# Mutating a minibinder against a Roseivirga DUF1330 protein

The target was a DUF1330 domain-containing protein from Roseivirga.

Target sequence: MHINPTPEQQQQFMKMPDLGPVFMINMLKFKTDGLAKYQAYMKAVAPLIAEVGAELVWSGQPLSILIGPTDETLWDAVLIVKYPNKMALAQLGGHPDYPGHLRTDALVDSRLIATTELSLL

Starting binder sequence: SEEELFKKQAEKGGWIYFQVDGKNYVFIPMPVSEDSDDFELFIFDENGKELEYDELSDEVKDKLVEVVKEWLSR

The predicted pose of the binder on its target:
């Protein structure tokens, strides 16, 4: 069960090099009625998302695991949120008005992975 | 006291964003261990550079204390 970052994870995030835009990969597993609760969280956090210049790039509902362990269960939702830089994420998550309790109330588990653009060619 | 305030924030958890004169900071207090009353303070500027608490200006320290008090009142 992983819903909120640890202080160690927060420090590691802040110590990363500033490589420009950060794409946050969010994987969510909902409680009972968790989709509705997460939608309420998204509505509440939307003004802060706009304030820090972040953008919901994509959201999806997993359909199946085509490659993976046979005992792995699906996530209920996957989101990509683009932040202009790592400080924008810290501004959101560390904001005194950040409605983190609404997110916590929606989830039984989650992953939140910071990425930057990668050239594979 | 500042020490008691920061200790309470470290026990509560979470990171705190604040701003002084248009410059952005992130404060992450961390307990040393479950068996200790000690804590560490991690402070970062807008470029991700780690700052020492004792090297911060009085204005930045005062704002940090104000914001932590507000955070703890929630």
């Amino acid at each position: 069960m992983h819903i909120n970052p640890t202080p160690e994870q927060q420090q590691q995030f802040m110590k990363m090099p500033d490589l420009g835009p950060v794409f946050m990969i969010n994987m969510l597993k909902f409680k009972t009625d968790g989709l509705a609760k997460y939608q309420a969280y998204m509505k509440a956090v939307a003004p802060l998302i706009a304030e820090v210049g972040a953008e919901l790039v994509w959201s999806g509902q997993p359909l199946s695991i085509l490659i993976g362990p046979t005992d792995e269960t699906l996530w209920d939702a996957v989101l990509i949120v683009k932040y202009p830089n790592k400080m924008a994420l810290a501004q959101l998550g560390g904001h005194p008005d950040y409605p983190g309790h609404l997110r916590t109330d929606a989830l039984v588990d989650s992953r939140l992975i910071a990425t930057t653009e990668l050239s594979l060619l | 006291s500042e020490e008691e305030l920061f200790k309470k924030q470290a026990e509560k958890g979470g990171w705190i964003y604040f701003q002084v004169d248009g410059k952005n900071y992130v404060f992450i207090p961390m307990p040393v261990s479950e068996d200790s009353d000690d804590f560490e303070l991690f402070i970062f500027d807008e470029n991700g550079k780690e700052l020492e608490y004792d090297e911060l200006s009085d204005e930045v320290k005062d704002k940090l204390v104000e914001v932590v008090k507000e955070w703890l009142s929630r």

All structures and changes in binding described here were predicted by computation, and none was measured.

## W15R/M30L/F44N

The W15R/M30L/F44N variant ranked far worse than the starting design. The binder's loop residue Trp15 had rested against target Gln10, Phe13, Met14, Ala90 and Gly93, while its strand residues Met30 and Phe44 covered target Pro7 and Met14/Lys15, respectively. The variant could not be placed reliably, but trading aromatic rings for polar groups probably suited this largely nonpolar patch poorly.

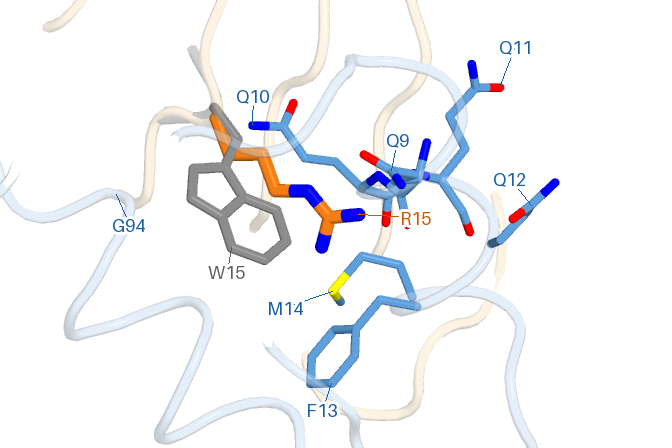
W15R laid onto the earlier pose, with the old side chain gray, the new one orange and target residues, including Gln10, Phe13 and Met14, blue. The close-ups each come from a single predicted structure, whose polar contacts are dashed; the text counts only contacts that most of the models share.

## G14A/P29A/R74Y

G14A/P29A/R74Y ranked worse than the start. Binder Gly14 and Pro29 had only grazed the target, whereas the terminal Arg74 had formed a hydrogen bond to the backbone of target Pro96 and a salt bridge with target Asp97. With no dependable model of the new complex, the cause remained open.

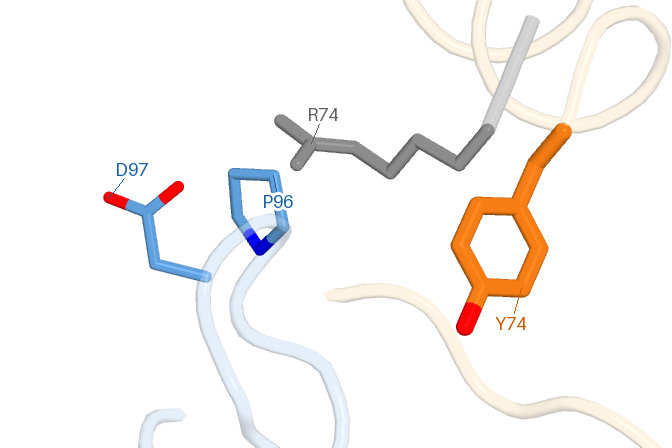
R74Y laid onto the earlier pose, beside target Pro96 and Asp97.

## I28K/M30N/F42R

With I28K/M30N/F42R, the design ranked far worse. On the binder's sheet, Ile28 had lain against target Pro7, Gln10 and Gln11, with binder Met30 also meeting the proline and Phe42 the latter glutamine. The new arrangement was uncertain, but burying charged side chains against this target helix may have been costly.

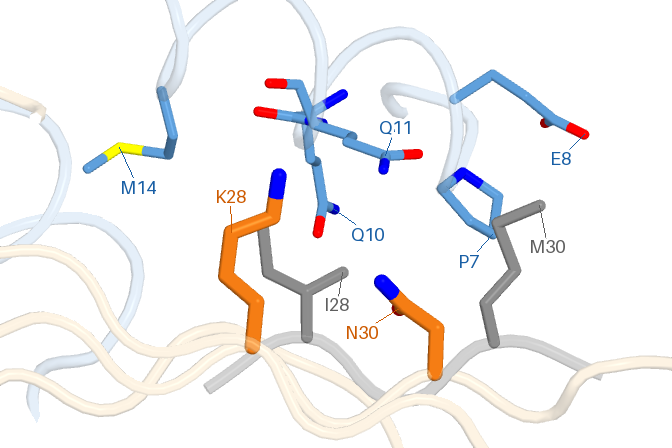
I28K and M30N near target Pro7, Glu8, Gln10 and Gln11.

## G14D/M30Y

G14D/M30Y ranked about level with the start and was not kept. Binder Tyr30 covered target Pro7 as methionine had, and binder Asp14, like glycine, only brushed target Gln10. The backbone of binder Gly13 gained a hydrogen bond to that glutamine, without evident net benefit.

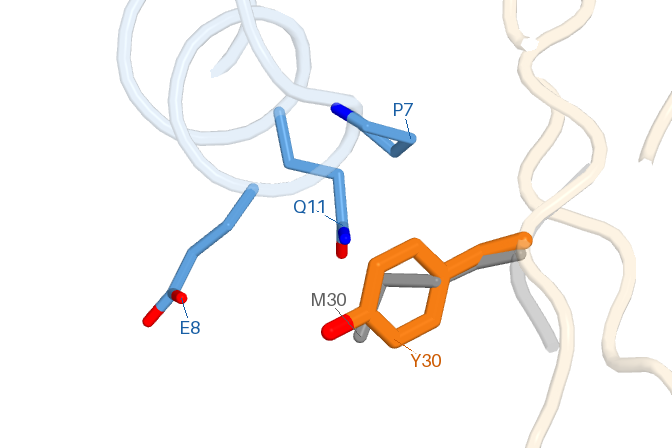
M30Y beside target Pro7, Glu8 and Gln11.

## W15F/I28V/F42Y

The W15F/I28V/F42Y combination ranked worse. It shrank binder Trp15 and Ile28, which had both met target Gln10 and its neighbors, and added a hydroxyl to the ring facing target Gln11. No trustworthy placement emerged. Since these mutations were all conservative, the result suggested that size and shape mattered here as well as chemical class.

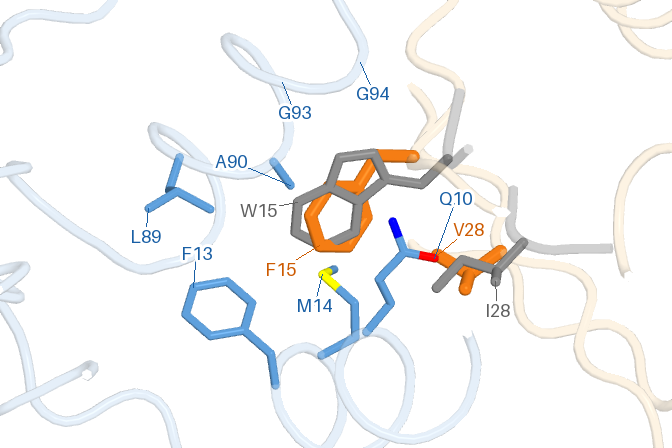
W15F and I28V with target Gln10, Phe13, Met14 and Ala90.

## Y17L/I28V

Y17L/I28V also ranked worse than the start. On the binder's first strand, Leu17 kept the tyrosine's backbone hydrogen bond to target Gly94, but touched target His95 in place of Met87. Binder Val28 only skimmed the target and no longer reached its Pro7. Binder Asn24 and Trp71 lost contacts too, so looser packing was a plausible cause.

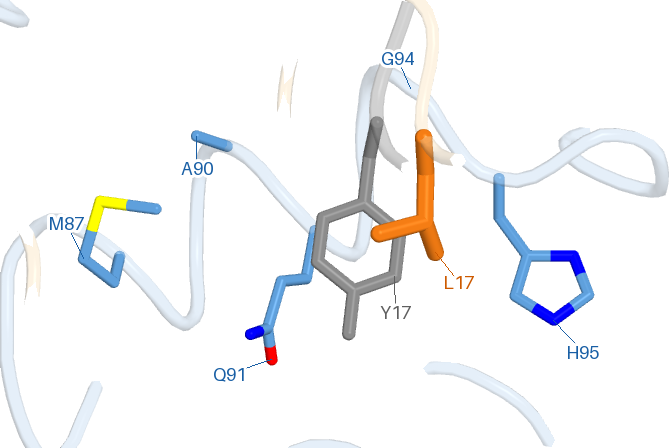
Y17L among target Met87, Gln91, Gly94 and His95.

## M30N/R74V

The ranking was essentially unchanged by M30N/R74V, and the start remained the running best. Binder Asn30 stayed against target Pro7 and added a hydrogen bond to target Glu8. Binder Val74 gave up the arginine's interactions with target Pro96 and Asp97. Either that salt bridge and hydrogen bond contributed little, or gains elsewhere offset their loss.

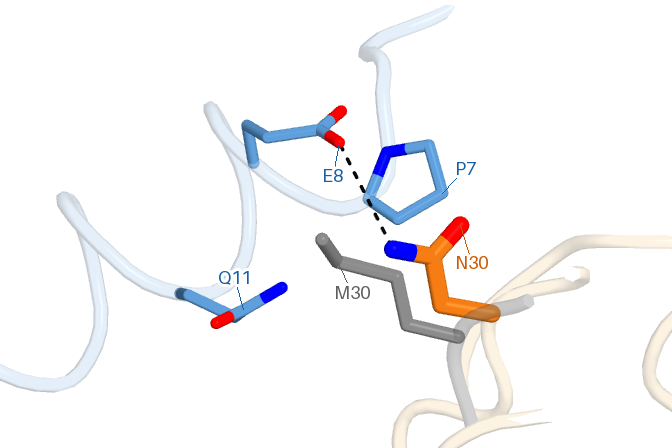
M30N near target Pro7, Glu8 and Gln11.

## P29K/E46D

P29K/E46D ranked worse. Binder Pro29 and Glu46 had made only glancing contact with target Pro7 and Met87, respectively, and the variant's position on the target was unresolved. The contacts did not explain the result, although removing proline's backbone constraint might have altered the second strand.

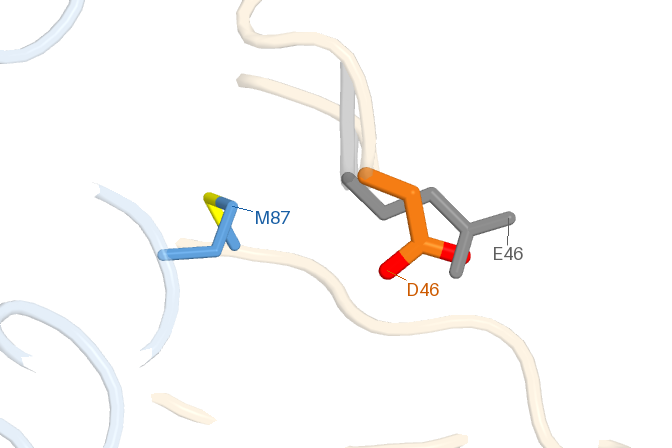
E46D beside target Met87.

## W71F/R74H

W71F/R74H ranked better and became the running best. On the binder's second helix, Phe71 covered target Gly94, His95 and Pro96 as tryptophan had, so a smaller ring appeared sufficient. Binder His74 lost the arginine's polar bonds and only grazed the target. Binder Phe44 newly reached target Gln11, and binder Glu70 met target Pro96, though near the like charge of target Asp97. The packing may have settled more favorably, but neither mutation could be credited alone.

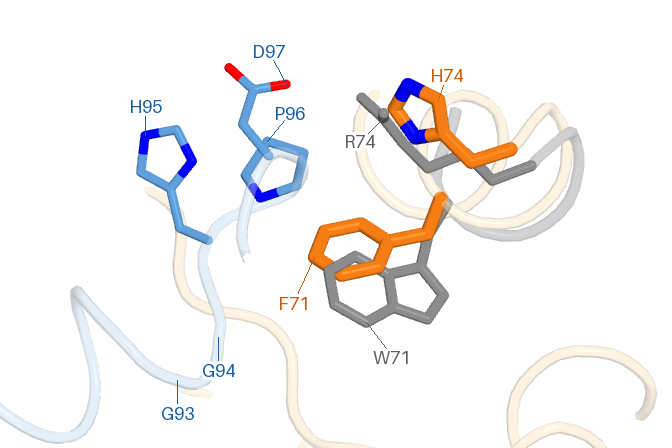
W71F and R74H with target Gly94, His95, Pro96 and Asp97.

## Y17V/I28Y/G48L

Against the new running best, Y17V/I28Y/G48L ranked far worse. Binder Val17 kept the backbone bond to target Gly94 but lost target Met87. Binder Tyr28 added a hydrogen bond to the backbone of target Pro7, and binder Leu48 reached target Lys86 and Met87. However, binder Trp15 lost touch with target Phe13, suggesting that the new contacts came at the expense of the existing fit.

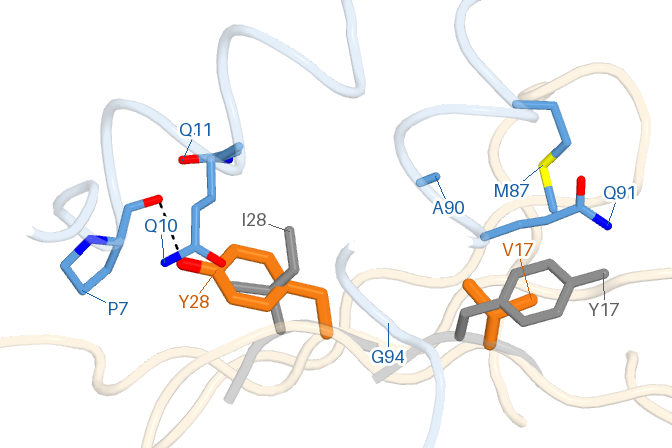
Y17V and I28Y with target Pro7, Gln10, Met87 and Gly94.

## G14D/I16V/F44M

G14D/I16V/F44M ranked better and was carried forward. Binder Met44 concentrated on target Met14, whereas phenylalanine had also touched target Gln11 and Lys15. Binder Asp14 and Val16 stayed peripheral, but the Gly13 backbone again bonded to target Gln10, and binder Trp15 gained contact with target Gly93. A flexible methionine may have eased the packing, although its effect was not isolated.

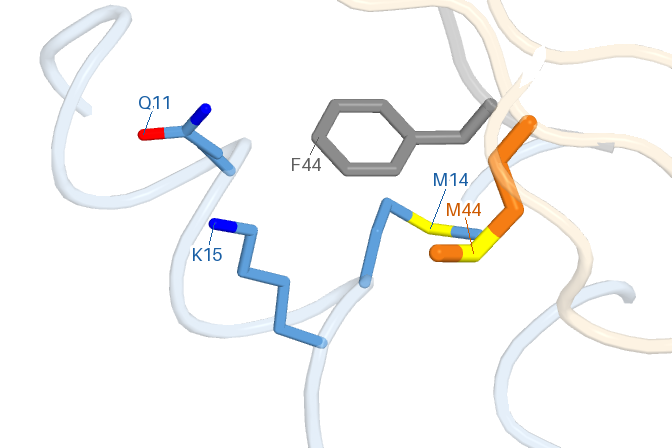
F44M beside target Gln11, Met14 and Lys15.

## W15T/I28L/D45F

The design ranked far worse with W15T/I28L/D45F and had no well-defined position on the target. Binder Trp15 had bridged the target helices bearing Met14 and Ala90 and bonded to the backbone of target Gly93. Threonine was probably too small to do the same, though reshaping binder Ile28 or replacing the peripheral Asp45 could also have contributed.

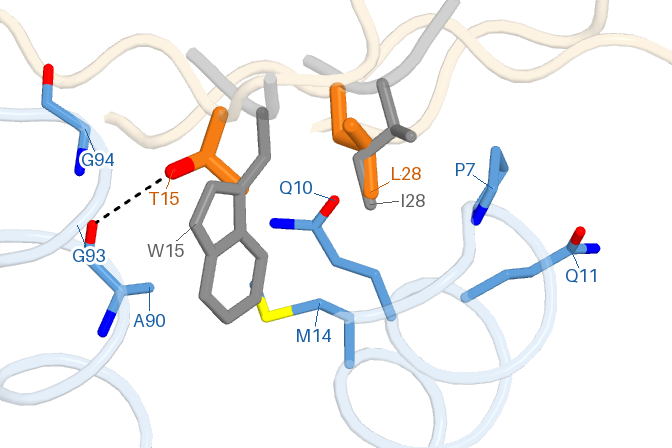
W15T and I28L with target Pro7, Met14, Ala90 and Gly93.

## Y17F/F42Y/F71R

Y17F/F42Y/F71R ranked far worse. Binder Phe17 preserved the tyrosine's contacts, but binder Tyr42 held only target Gln11, losing Met14 and Lys15. Binder Arg71 replaced ring packing against target Gly94 and His95 with hydrogen bonds to their backbones. Such bonds compete with water and may not have repaid the lost nonpolar contact.

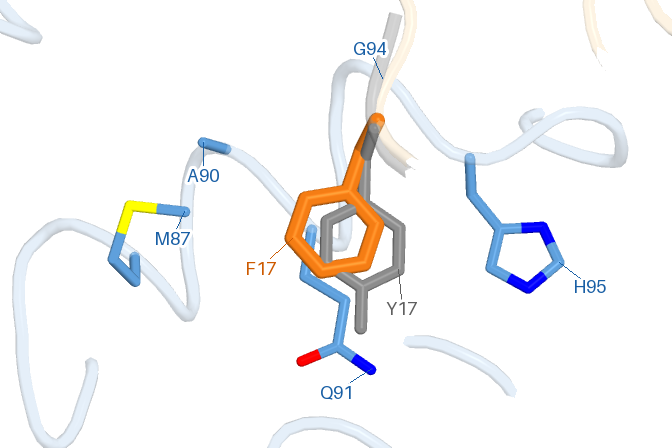
Y17F among target Met87, Ala90, Gln91 and Gly94.

## V26A/F42Y

The pair V26A/F42Y ranked far worse than the running best. Binder Val26 had sat against target Met14 and Met87, with binder Phe42 sharing the first of these. The complex could not be modelled with confidence. Alanine may have left a cavity beside the methionines, and the tyrosine hydroxyl may have added to the cost.

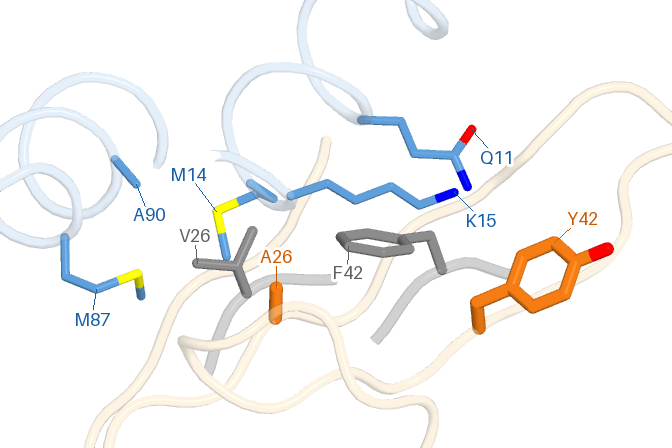
F42Y and V26A near target Gln11, Met14, Lys15 and Met87.

## D14S/I28S/F42Y

D14S/I28S/F42Y likewise ranked far worse, and its placement was uncertain. Binder Asp14 had scarcely met the target, so the likelier causes were the small, polar serine replacing binder Ile28 against target Pro7, Gln10 and Gln11, and the added hydroxyl at binder position 42.

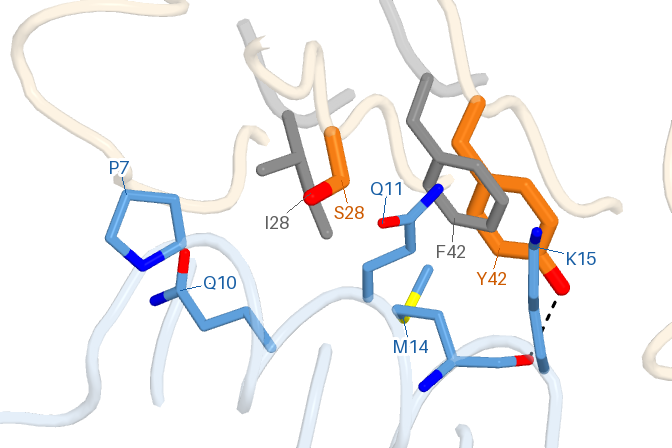
F42Y and I28S with target Pro7, Gln10, Gln11 and Met14.

## M30Y/G48T

M30Y/G48T ranked better, replacing the running best. Binder Gly48 had made no steady contact, but threonine in this loop lay against target Lys15 and formed a hydrogen bond to target Lys86. Binder Tyr30 kept the methionine's contacts with target Pro7 and Gln11, though not Glu8. M30Y had earlier appeared in a neutral variant, which hinted at a benefit from Thr48 without isolating it.

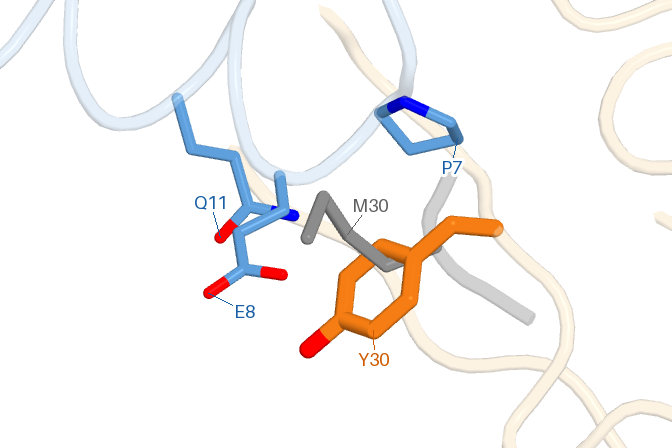
M30Y alongside target Pro7, Glu8 and Gln11.

## E46S/E70K

E46S/E70K ranked worse. Binder Lys70 stayed against target Pro96 and removed the like-charge pairing with target Asp97, which would ordinarily be expected to help. Binder Ser46 remained marginal, but nearby Thr48 lost contact with target Lys15. A disturbance of that binder loop may have outweighed any electrostatic relief.

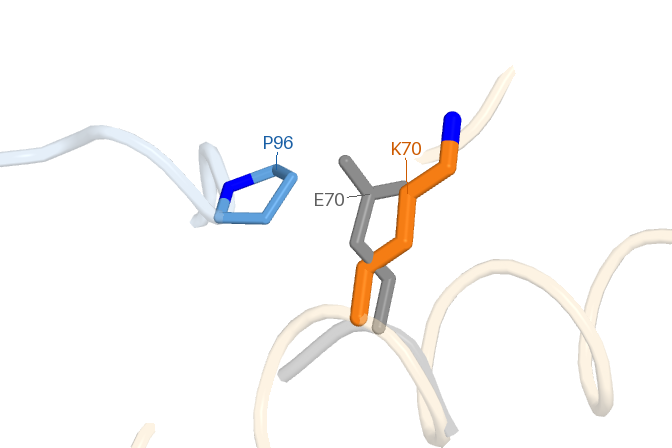
E70K beside target Pro96.

## Y17F/N24D/F42Y

With Y17F/N24D/F42Y, the design ranked far worse. Binder Phe17 again retained the tyrosine's contacts, while Tyr42 again lost target Met14 and Lys15. Binder Asp24 still touched target Met87, now setting a charge against a nonpolar side chain. Either change could have been costly, as could losing the hydroxyl of binder Tyr17.

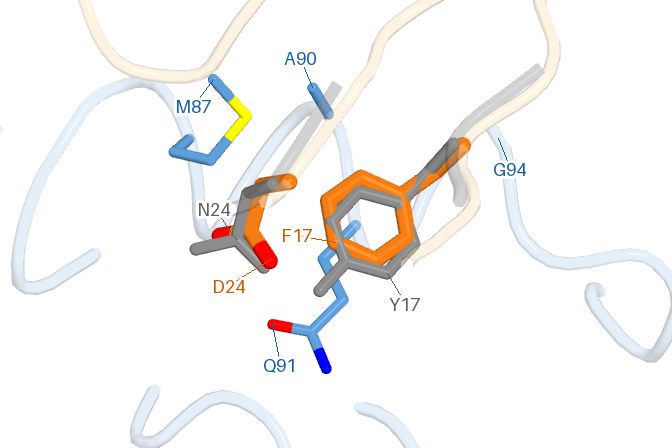
Y17F and N24D with target Met87, Ala90, Gln91 and Gly94.

## G14D/I16V/M30Y/F44M/G48T/W71F/R74H

The overall best combined W71F/R74H, G14D/I16V/F44M and M30Y/G48T. It ranked far better than the start, and its interface was predicted with confidence.

Final binder sequence: SEEELFKKQAEKGDWVYFQVDGKNYVFIPYPVSEDSDDFELFIMDENTKELEYDELSDEVKDKLVEVVKEFLSH

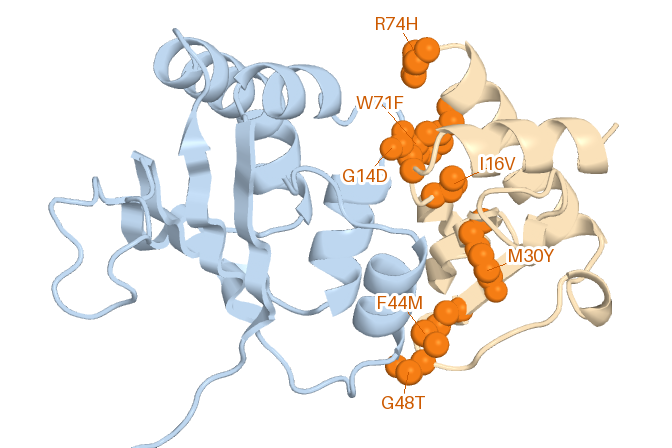
The final complex, with the target pale blue, the binder pale orange and side chains that differ from the start as orange spheres.

## What the predictions favored

The predictions favored a closely fitted, largely nonpolar binder face. Binder Trp15 spanned the target helices, Val26 met target Met14 and Met87, and binder Ile28 and Phe42 covered the target stretch from Pro7 to Lys15. Binder Tyr17 combined aromatic packing against target Met87 and Gln91 with a backbone hydrogen bond to target Gly94, and the binder's neutral Asn24 shared that methionine.

Around this core, the better-ranked binders carried a flexible Met44 against target Met14, a compact aromatic Phe71 against target Gly94 to Pro96, and a small hydrogen-bonding Thr48 near target Lys86. Binder positions 30 and 74 appeared more tolerant, and a salt bridge to target Asp97 was not needed for better predicted binding.

The predictions disfavored variants that shrank binder Trp15 or Val26, replaced Tyr17 or Ile28, or brought charges into the packed face. Every variant containing F42Y also ranked worse or far worse. Because mutations always came in groups, these preferences remained inferences from recurring patterns.